# Reshaping a Nanobody Interface on a SLAP Domain

The target is a SLAP domain-containing protein from Alkalibacillus, and the sequence below may be only one domain of it. The binder is a nanobody, numbered sequentially along its chain.

Target sequence: MQRLMFEPKWDKTIADQDRKWIKAQFNQLIFADDSSIQFTILKHAYNHRNHLLVTVLIHNLSDQPVRLDSTIIDWANQATGTFTVPIDIQAKHSMPWTFIFTDYKTPIDEDDELVIRGWCKKS

Starting binder sequence: QVQLQESGGGLVEAGGSLRLSCLGSGLSAIWIEAGWFRQAPGKEREFVASINWQIDDTNYADSVKGRFTISRDNAKNTVYLQMSSLKPEDTAVYYCAGDFALTDLVWGQGTQVTVSS

Computed backbone of the complex, before any changes:
């Protein structure tokens, strides 16, 4: 059974209203019988430097903890970036996170999927 | 409604220090990034510093590297800009910006910093 988790900084500072809203979004989801990492887009916005912020639920549908380290993530043909999420996402857990893309094409179509394309080799 | 309020500006002699504060109020969302910008009379607004709260990453404009430090106090919902070795060319209105997970970008009203020689 998939469960919702919050990264410690998120958990400590998130207001009850936002926590409830995220839970409601999570509770509407139906997961395929799959052992991959998947994403649900919650919101996009643009930051003070006009970079693209994408807040997602990261779903670990596998039976093992997963750490996203130097992971290449594409948002269809409109954005790509390399990201590290600094904690493990537990087996069968989903976690909210915000990715910041510095290079993107407009207009943004939130119906497009985020996918892991690979990872960068550590030096 | 999310609101940001800067404070700590003022008049200071060259070589001096100031700490600017940016207090968030009415916040119900997670700060993802905070930034400081400045605008001198007759000039365009320029980037000064930013902090990515999720990964504790900071960025600075070349003109302020080594002199300014951005930081955040989670308990007080406040972002700081510690300014040291101030120069007359640092004279500007300083603006705070906040980027949040579930809401749009918010700007503060600005605080004046004046550096005299």
């Amino acid at each position: 059974m998939q469960r919702l988790m919050f990264e410690p900084k998120w958990d400590k500072t998130i207001a009850d209203q936002d926590r409830k809203w995220i839970k409601a979004q999570f509770n509407q989801l139906i997961f395929a019988d799959d052992s991959s990492i998947q994403f649900t887009i919650l919101k996009h916005a643009y930051n003070h430097r006009n970079h693209l912020l994408v807040t997602v639920l990261i779903h670990n549908l596998s039976d093992q903890p997963v750490r996203l380290d130097s992971t290449i993530i594409d948002w269809a043909n409109q954005a790509t970036g390399t990201f590290t999420v600094p904690i493990d996402i537990q087996a069968k857990h989903s976690m909210p996170w915000t990715f910041i893309f510095t290079d993107y094409k407009t207009p943004i179509d939130e119906d497009d999927e985020l996918v892991i394309r690979g990872w960068c080799k550590k030096s | 409604q999310v609101q940001l309020q800067e404070s700590g500006g003022g008049l200071v002699e060259a070589g001096g220090s100031l700490r600017l504060s940016c207090l968030g109020s009415g916040l119900s969302a997670i700060w993802i990034e905070a930034g400081w910008f400045r605008q001198a009379p007759g000039k365009e607004r320029e980037f000064v510093a930013s902090i990515n709260w999720q990964i504790d990453d900071t960025n600075y404009a070349d003109s302020v590297k080594g002199r300014f430090t951005i930081s955040r106090d989670n308990a007080k919902n406040t972002v700081y800009l510690q300014m040291s070795s101030l120069k007359p060319e640092d004279t500007a209105v300083y603006y705070c910006a906040g980027d949040f997970a579930l809401t749009d970008l918010v700007w503060g009203q600005g605080t004046q910093v004046t550096v005299s020689s």

The target site combines a helical face (Lys9, Trp10, Asp18, Trp21, Ile22), strand residues (Lys43, Asn47, Leu53, Thr55, Trp97, Thr98, Ile100) and loops that include Ile14, His48 and Arg49. It is largely greasy, with charged residues around it.

In the starting binder, Ile30 and Ile32 in CDR1 cover Trp10 and Leu53, while Glu33 hydrogen-bonds to Asn47. In CDR2, Trp53, Gln54 and Asp56 engage Lys9 and Trp10. In CDR3, Leu102 meets Asp18, Trp21 and Ile22, Asp104 forms a salt bridge with Lys43, and Asp99 and Leu105 meet Asn47 and His48.

Nobody has measured binding here: the structures and the effects of every mutation are computed by a structure prediction model.

Each mutant below is built on the current lead, which changes only when a mutant is predicted to beat it.

## I32V/A101V/D104Q

Predicted binding verdict for I32V/A101V/D104Q in the binder: much worsened, so the starting design stays the current lead. Val32 keeps Leu53 and Thr98 and adds Ile100. Val101 still touches Trp10, but its backbone hydrogen bond to Thr55 is gone. Gln104 loses the salt bridge with Lys43, probably because glutamine carries no charge.

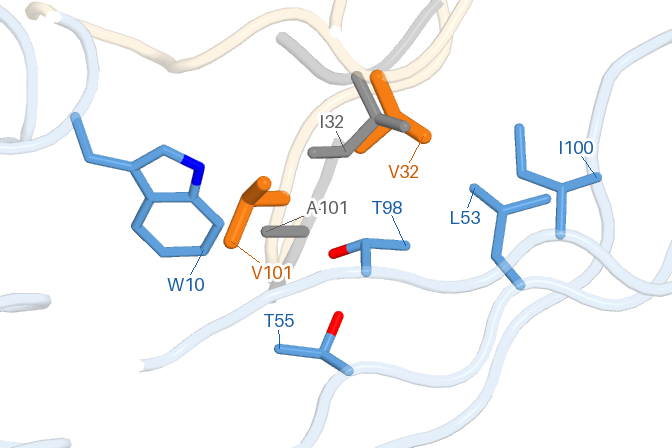
Close-up of I32V and A101V, with old side chains in gray, new ones in orange and target residues Trp10, Leu53, Thr55, Thr98 and Ile100 in blue. Throughout, dashed lines are the polar contacts of just the one model drawn; only those that persist from model to model count as bonds in the text.

## I30A/I32V/E33M

The predicted binding call for I30A/I32V/E33M is a loss, and the lead is unchanged. Ala30 gives up Thr13 but holds Trp10 and Ile14, and Val32 again gains Ile100. Met33 still touches His48 and Ile100 but loses the hydrogen bond to Asn47, likely because its side chain is a poor hydrogen-bonding partner.

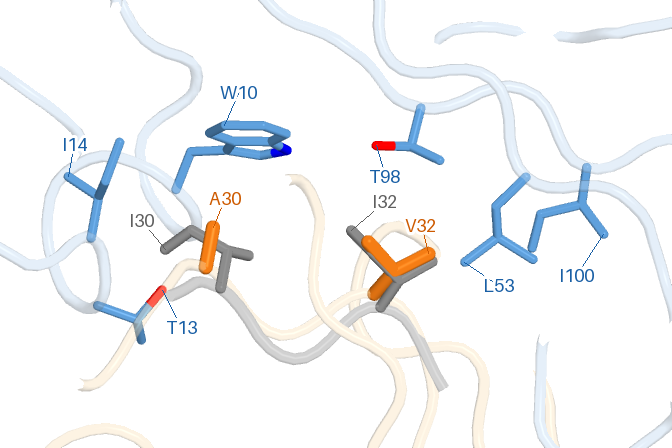
Close-up of I30A and I32V beside target residues Trp10, Thr13, Ile14, Leu53, Thr98 and Ile100.

## I30M/S50R/I55T

The I30M/S50R/I55T mutant is predicted to be a far weaker binder than the current lead, which stands. Met30 keeps only Trp10, and Thr55 drops a light touch on the target's Thr84 and Trp97. Arg50 lies against the target's Arg49, where two positive charges would be expected to repel. Elsewhere, Asp56 loses its salt bridge with Lys9.

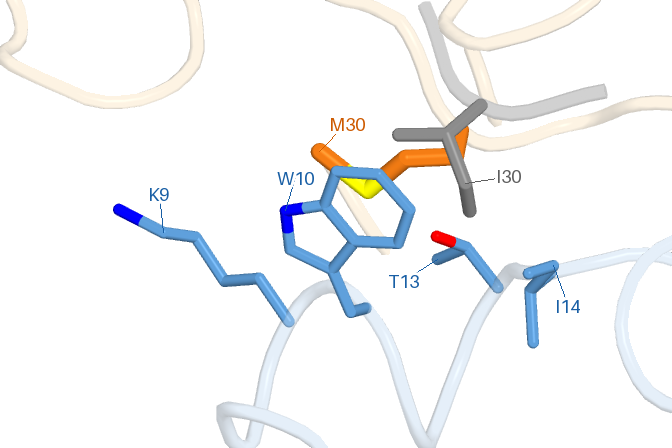
Close-up of I30M beside target residues Lys9, Trp10, Thr13 and Ile14.

## S28D/S50Q/I55S

Seemingly, the predicted affinity of the S28D/S50Q/I55S mutant is much lower than the current lead's, so nothing is carried forward. Asp28 makes only slight contact with Thr13 and Ala15, Gln50 rests on His48, and Ser55 loses its light touch on Thr84 and Trp97. The Asp56 salt bridge with Lys9 disappears too. These changes do not clearly explain so large a loss.

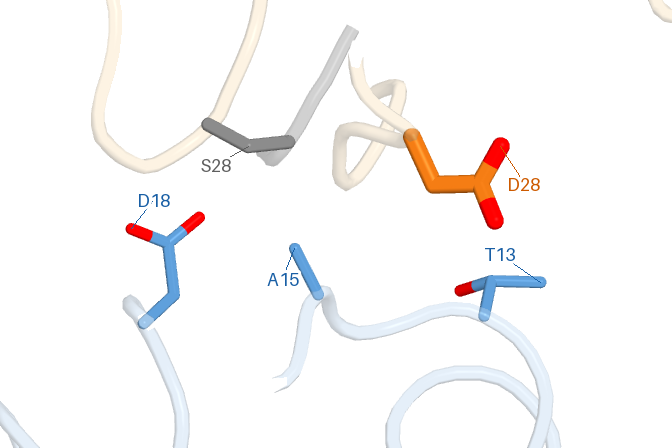
Close-up of S28D beside target residues Thr13, Ala15 and Asp18.

## A34H/L102Y/L105V

Looking at A34H/L102Y/L105V, the predicted verdict is unfavorable, and the lead stays put. His34 grazes His48 much as alanine did. Val105 loses Asn47 but gains a backbone-to-backbone hydrogen bond with Tyr46. Tyr102 keeps Asp18 and adds Lys43, yet leaves Trp21 and Ile22; its polar hydroxyl may suit that greasy pocket less well than leucine.

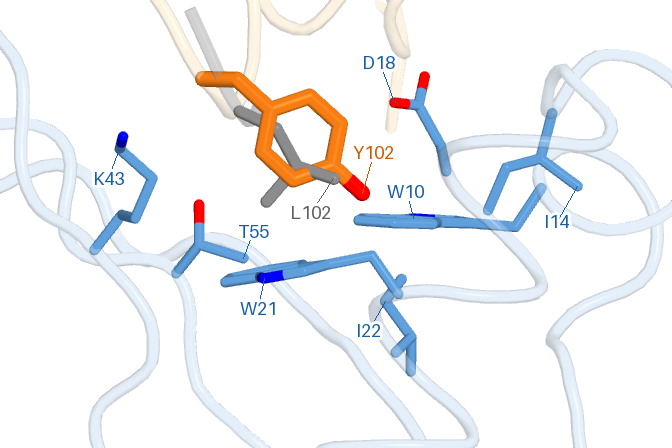
Close-up of L102Y beside target residues Trp10, Ile14, Asp18, Trp21, Ile22, Lys43 and Thr55.

## S28T/L105P

Predicted binding verdict for S28T/L105P in the binder: improved, and both mutations enter the current lead. Thr28 touches Ala15 and Asp18 as lightly as serine did. Pro105 only grazes Tyr46 and His48, where leucine sat firmly against Asn47 and His48, although the backbone of Val106 gains a hydrogen bond to His48. The contacts alone do not explain the gain; proline's stiffness may steady the loop.

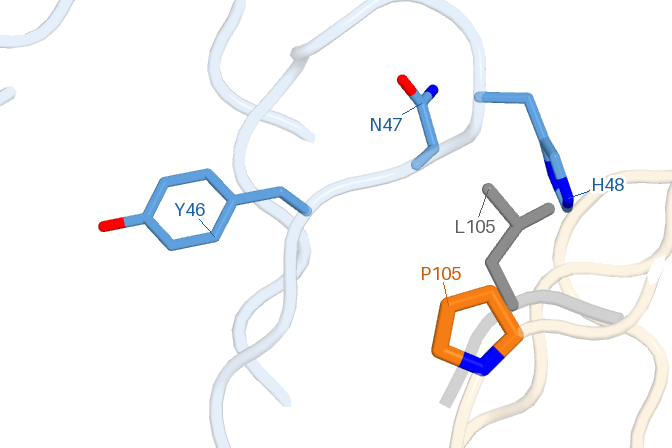
Close-up of L105P beside target residues Tyr46, Asn47 and His48.

## I30V/D57R/T103R

The predicted binding call for I30V/D57R/T103R is no real change, so these mutations are not kept. Val30 holds Trp10 and Ile14 but releases Thr13. Residue 57 has no steady target contact before or after. Arg103 gains a salt bridge with Asp18, as opposite charges allow, while Trp53 lets go of Lys9 and Trp10; gain and loss may roughly cancel.

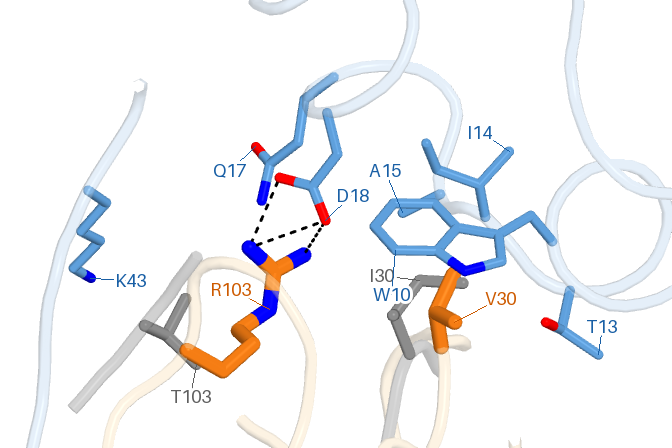
Close-up of I30V and T103R beside target residues Trp10, Thr13, Ile14, Ala15, Gln17, Asp18 and Lys43.

## I32V/D99Y/P105V

The I32V/D99Y/P105V mutant is predicted to be a far weaker binder than the current lead, which remains in place. Val32 gains Ile100 once more. Tyr99 keeps Asn47 and its hydrogen bond to His48, and even adds contacts there. Val105 only brushes His48, and Trp53 loses Lys9 and Trp10. The local contacts do not account for the size of the drop.

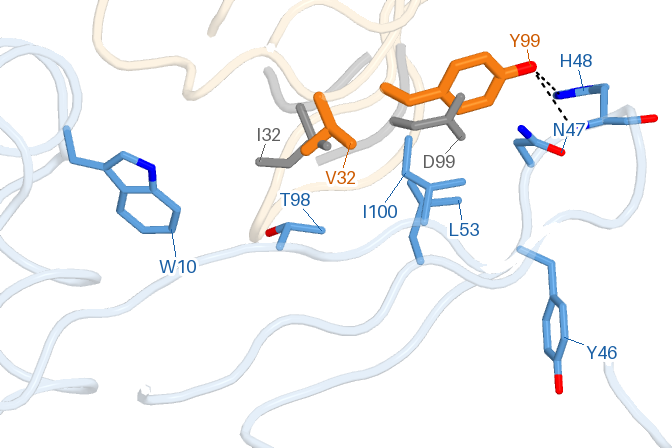
Close-up of I32V and D99Y beside target residues Trp10, Tyr46, Asn47, His48, Leu53, Thr98 and Ile100.

## G98N/D104S

Seemingly, the predicted affinity of the G98N/D104S mutant is much lower than the current lead's, and neither mutation is kept. Asn98 loses glycine's faint touch on His48. Ser104 has no steady contact where aspartate had paired with Lys43, plausibly because serine is uncharged. The Val106 backbone hydrogen bond to His48 also goes.

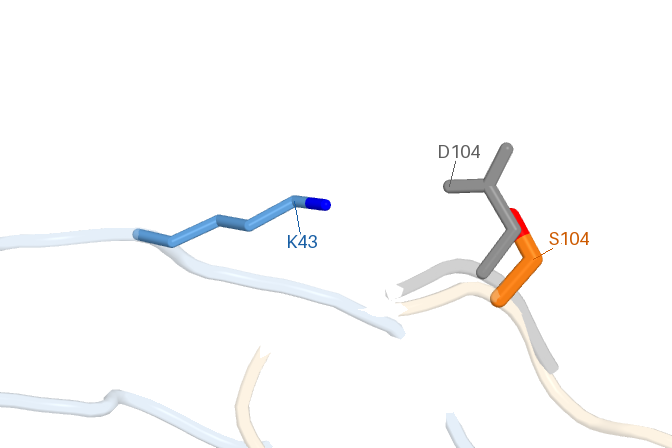
Close-up of D104S beside target residue Lys43.

## I32Q/A101Y

Looking at I32Q/A101Y, the predicted verdict is strongly unfavorable, and the lead holds. The model settles on no reliable placement for this mutant, so its new contacts cannot be read. In the lead, Ile32 lies on Leu53 and Thr98, and Ala101 on Trp10. Polar glutamine is probably a poor match for the greasy part of that surface.

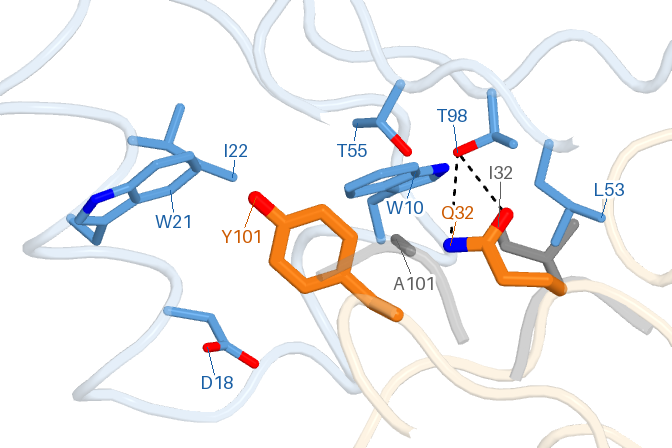
Close-up of I32Q and A101Y beside target residues Trp10, Asp18, Trp21, Ile22, Leu53, Thr55 and Thr98.

## I30L/A101P/P105T

Predicted binding verdict for I30L/A101P/P105T in the binder: worsened, leaving the lead as it was. Leu30 retains Trp10, Thr13 and Ile14, and Pro101 retains Trp10 and the backbone hydrogen bond to Thr55. The Thr105 side chain even hydrogen-bonds to the backbone of Tyr46 and His48. Trp53, however, loses Lys9 and Trp10. On balance, the contacts leave the result unexplained.

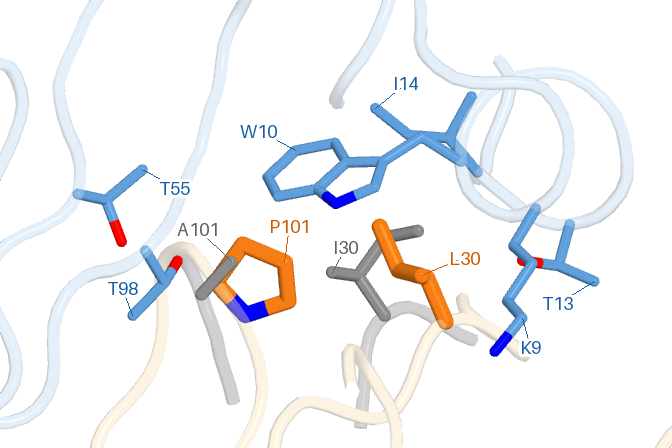
Close-up of I30L and A101P beside target residues Lys9, Trp10, Thr13, Ile14, Thr55 and Thr98.

## T28S/I30L/I32L

The predicted binding call for T28S/I30L/I32L is a loss, and the lead is retained. Ser28 still makes only light contact. Leu30 keeps Trp10 but not Thr13 or Ile14, and Leu32 keeps Thr98 but not Leu53. Leucine matches isoleucine in size but branches differently, which may spoil the fit. Asp104 also loses Lys43.

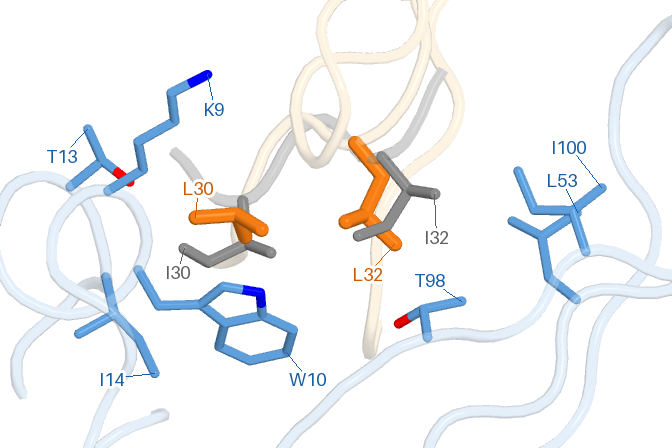
Close-up of I30L and I32L beside target residues Lys9, Trp10, Thr13, Ile14, Leu53, Thr98 and Ile100.

## I30W/W53D/A101H

The I30W/W53D/A101H mutant is predicted to be a far weaker binder than the current lead, which is kept. The whole pose shifts. Trp30 now meets Glu7, Lys9, Pro86 and Trp97, while Asp53 loses tryptophan's contacts with Lys9, Trp10 and Thr13. His101 gains Trp97 and hydrogen bonds to Thr98. Tryptophan's bulk at position 30 may help force the shift.

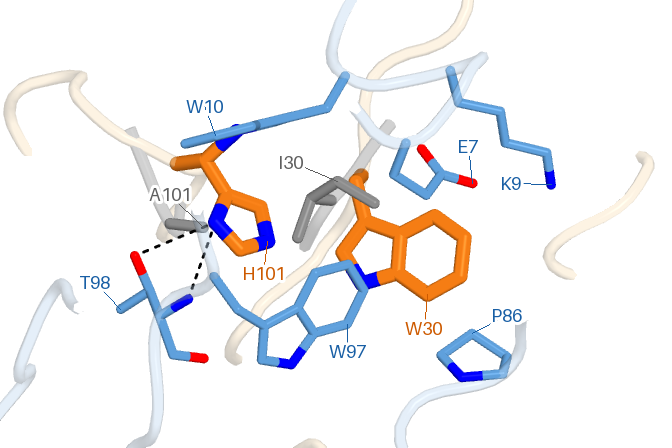
Close-up of I30W and A101H, with the old binder laid onto the new pose, beside target residues Glu7, Lys9, Trp10, Pro86, Trp97 and Thr98.

## I30L/E33R/I55D

Seemingly, the predicted affinity of the I30L/E33R/I55D mutant is much lower than the current lead's, so the lead does not move. Leu30 keeps only Trp10, and Asp55 merely grazes Lys9. Arg33 trades the hydrogen bond to Asn47 for one to His51, and it sits near the target's Arg49, where like charges probably count against it.

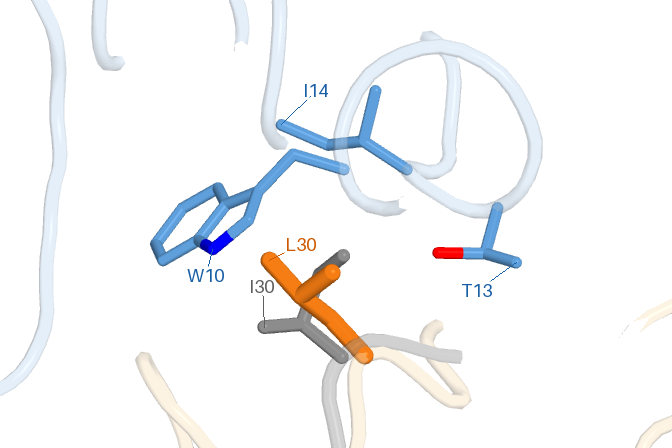
Close-up of I30L beside target residues Trp10, Thr13 and Ile14.

## I30E/D104T/V106A

Looking at I30E/D104T/V106A, the predicted verdict is unfavorable, and no mutation is adopted. Glu30 keeps Trp10 and hydrogen-bonds to Thr13 but leaves Ile14. Ala106 preserves the backbone hydrogen bond to His48. Thr104 only grazes Lys43, and without a charge it cannot replace aspartate's salt bridge, a likely part of the loss.

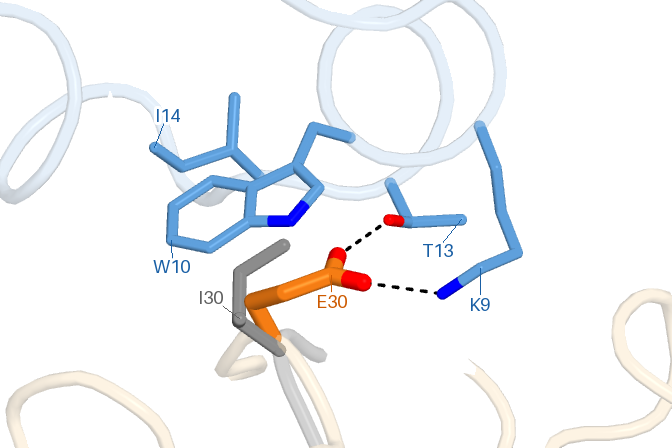
Close-up of I30E beside target residues Lys9, Trp10, Thr13 and Ile14.

## I30V/L102F/T103R

Predicted binding verdict for I30V/L102F/T103R in the binder: improved, and all three mutations join the current lead. Val30 keeps Trp10 and Ile14, and Arg103 pairs with Asp18. Phe102 holds leucine's contacts with Asp18, Trp21 and Ile22 and adds Trp10, Lys43 and Thr55. The earlier mutant with I30V and T103R, but D57R in place of L102F, was level with its lead, so the broad aromatic ring is the likelier source of the gain.

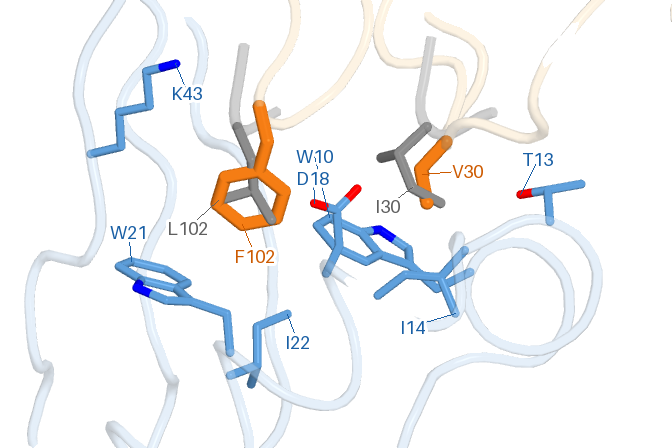
Close-up of I30V and L102F beside target residues Trp10, Thr13, Ile14, Asp18, Trp21, Ile22 and Lys43.

## D56G/D99V/A101L

The predicted binding call for D56G/D99V/A101L is a gain, and all three mutations are carried forward. Residue 56 has no steady contact in the lead or the mutant. Val99 keeps Asn47 but gives up the hydrogen bond to His48. Leu101 holds Trp10 and adds Ile14 and Thr55, so its larger greasy side chain may help, though no mutant separates the three mutations.

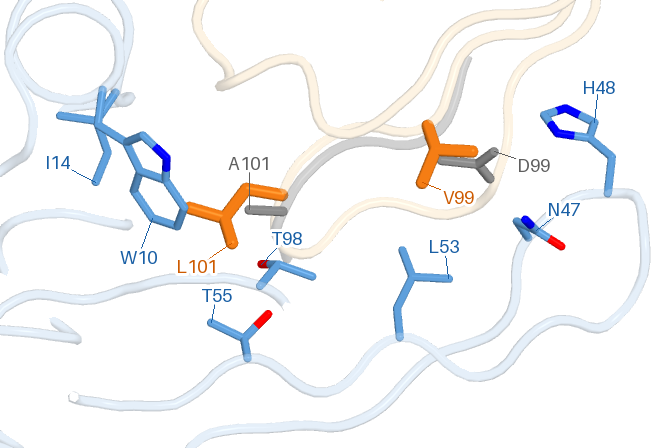
Close-up of D99V and A101L beside target residues Trp10, Ile14, Asn47, His48, Leu53, Thr55 and Thr98.

## E33R/S50M

The E33R/S50M mutant is predicted to be a far weaker binder than the current lead, which stays. No dependable pose emerges, so the new contacts are unknown. In the lead, Glu33 hydrogen-bonds to Asn47 and touches Ile100, while Ser50 barely meets Arg49. Placing a positive arginine near Arg49 is a plausible problem.

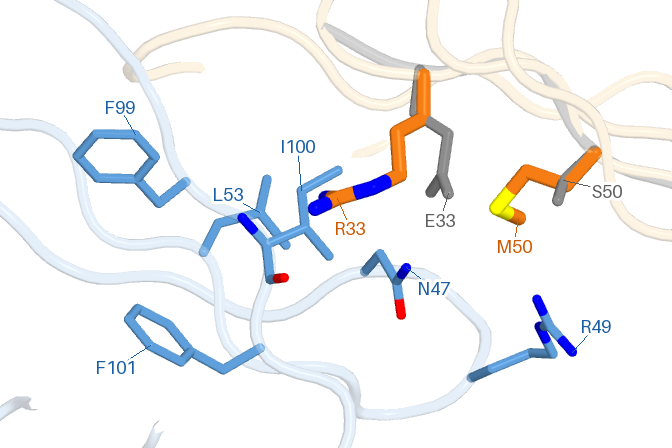
Close-up of E33R and S50M, with the mutant laid onto the earlier design's pose, beside target residues Asn47, Arg49, Leu53, Phe99, Ile100 and Phe101.

## E33D/L101K/P105G

Seemingly, the predicted affinity of the E33D/L101K/P105G mutant is much lower than the current lead's, and none of it is kept. Again the model offers no trustworthy pose. The lead's Leu101 covers Trp10, Ile14 and Thr55, a setting where lysine's charge is probably unwelcome. The shares of E33D and P105G remain unknown.

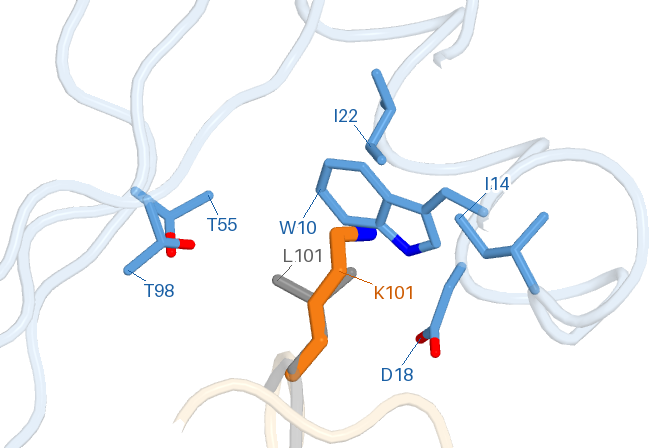
Close-up of L101K beside target residues Trp10, Ile14, Asp18, Ile22, Thr55 and Thr98.

## The resulting design

The best design overall is the lead formed by D56G/D99V/A101L on top of the earlier accepted mutations. It is predicted to bind far more strongly than the starting binder.

Final binder sequence: QVQLQESGGGLVEAGGSLRLSCLGSGLTAVWIEAGWFRQAPGKEREFVASINWQIGDTNYADSVKGRFTISRDNAKNTVYLQMSSLKPEDTAVYYCAGVFLFRDPVWGQGTQVTVSS

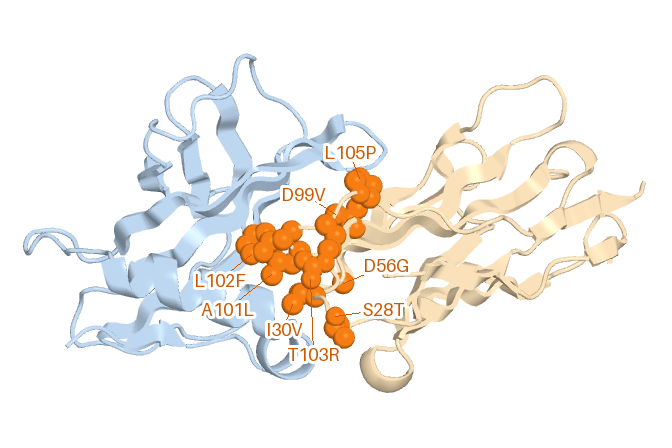
The whole final complex, with the target in pale blue, the binder in pale orange and the side chains that differ from the start as orange spheres.

## What this target wants from a binder

The predictions favor a greasy CDR3 centered on positions 101 and 102. Leucine at 101 covers Trp10, Ile14 and Thr55; mutants with valine, tyrosine, proline, histidine or lysine there all lose. Phenylalanine at 102 spans Asp18, Trp21, Ile22, Lys43 and Thr55, whereas the tyrosine mutant loses. Beside them, arginine at 103 can pair with Asp18.

In CDR1, a compact, branched side chain looks best: valine or isoleucine at 30, isoleucine at 32. Glutamate at 33 is worth keeping for Asn47, since every mutant that replaces it does worse. Proline at 105 also looks worth keeping, though its contacts do not show why.

Avoid adding positive charge near Arg49, and be wary of replacing Asp104: each such mutant loses, although its bridge to Lys43 is not a steady feature of the final interface. Asp56 seems dispensable, as glycine sits there in the final design. Most of these mutations were tested in groups, so each lesson about a single position remains tentative.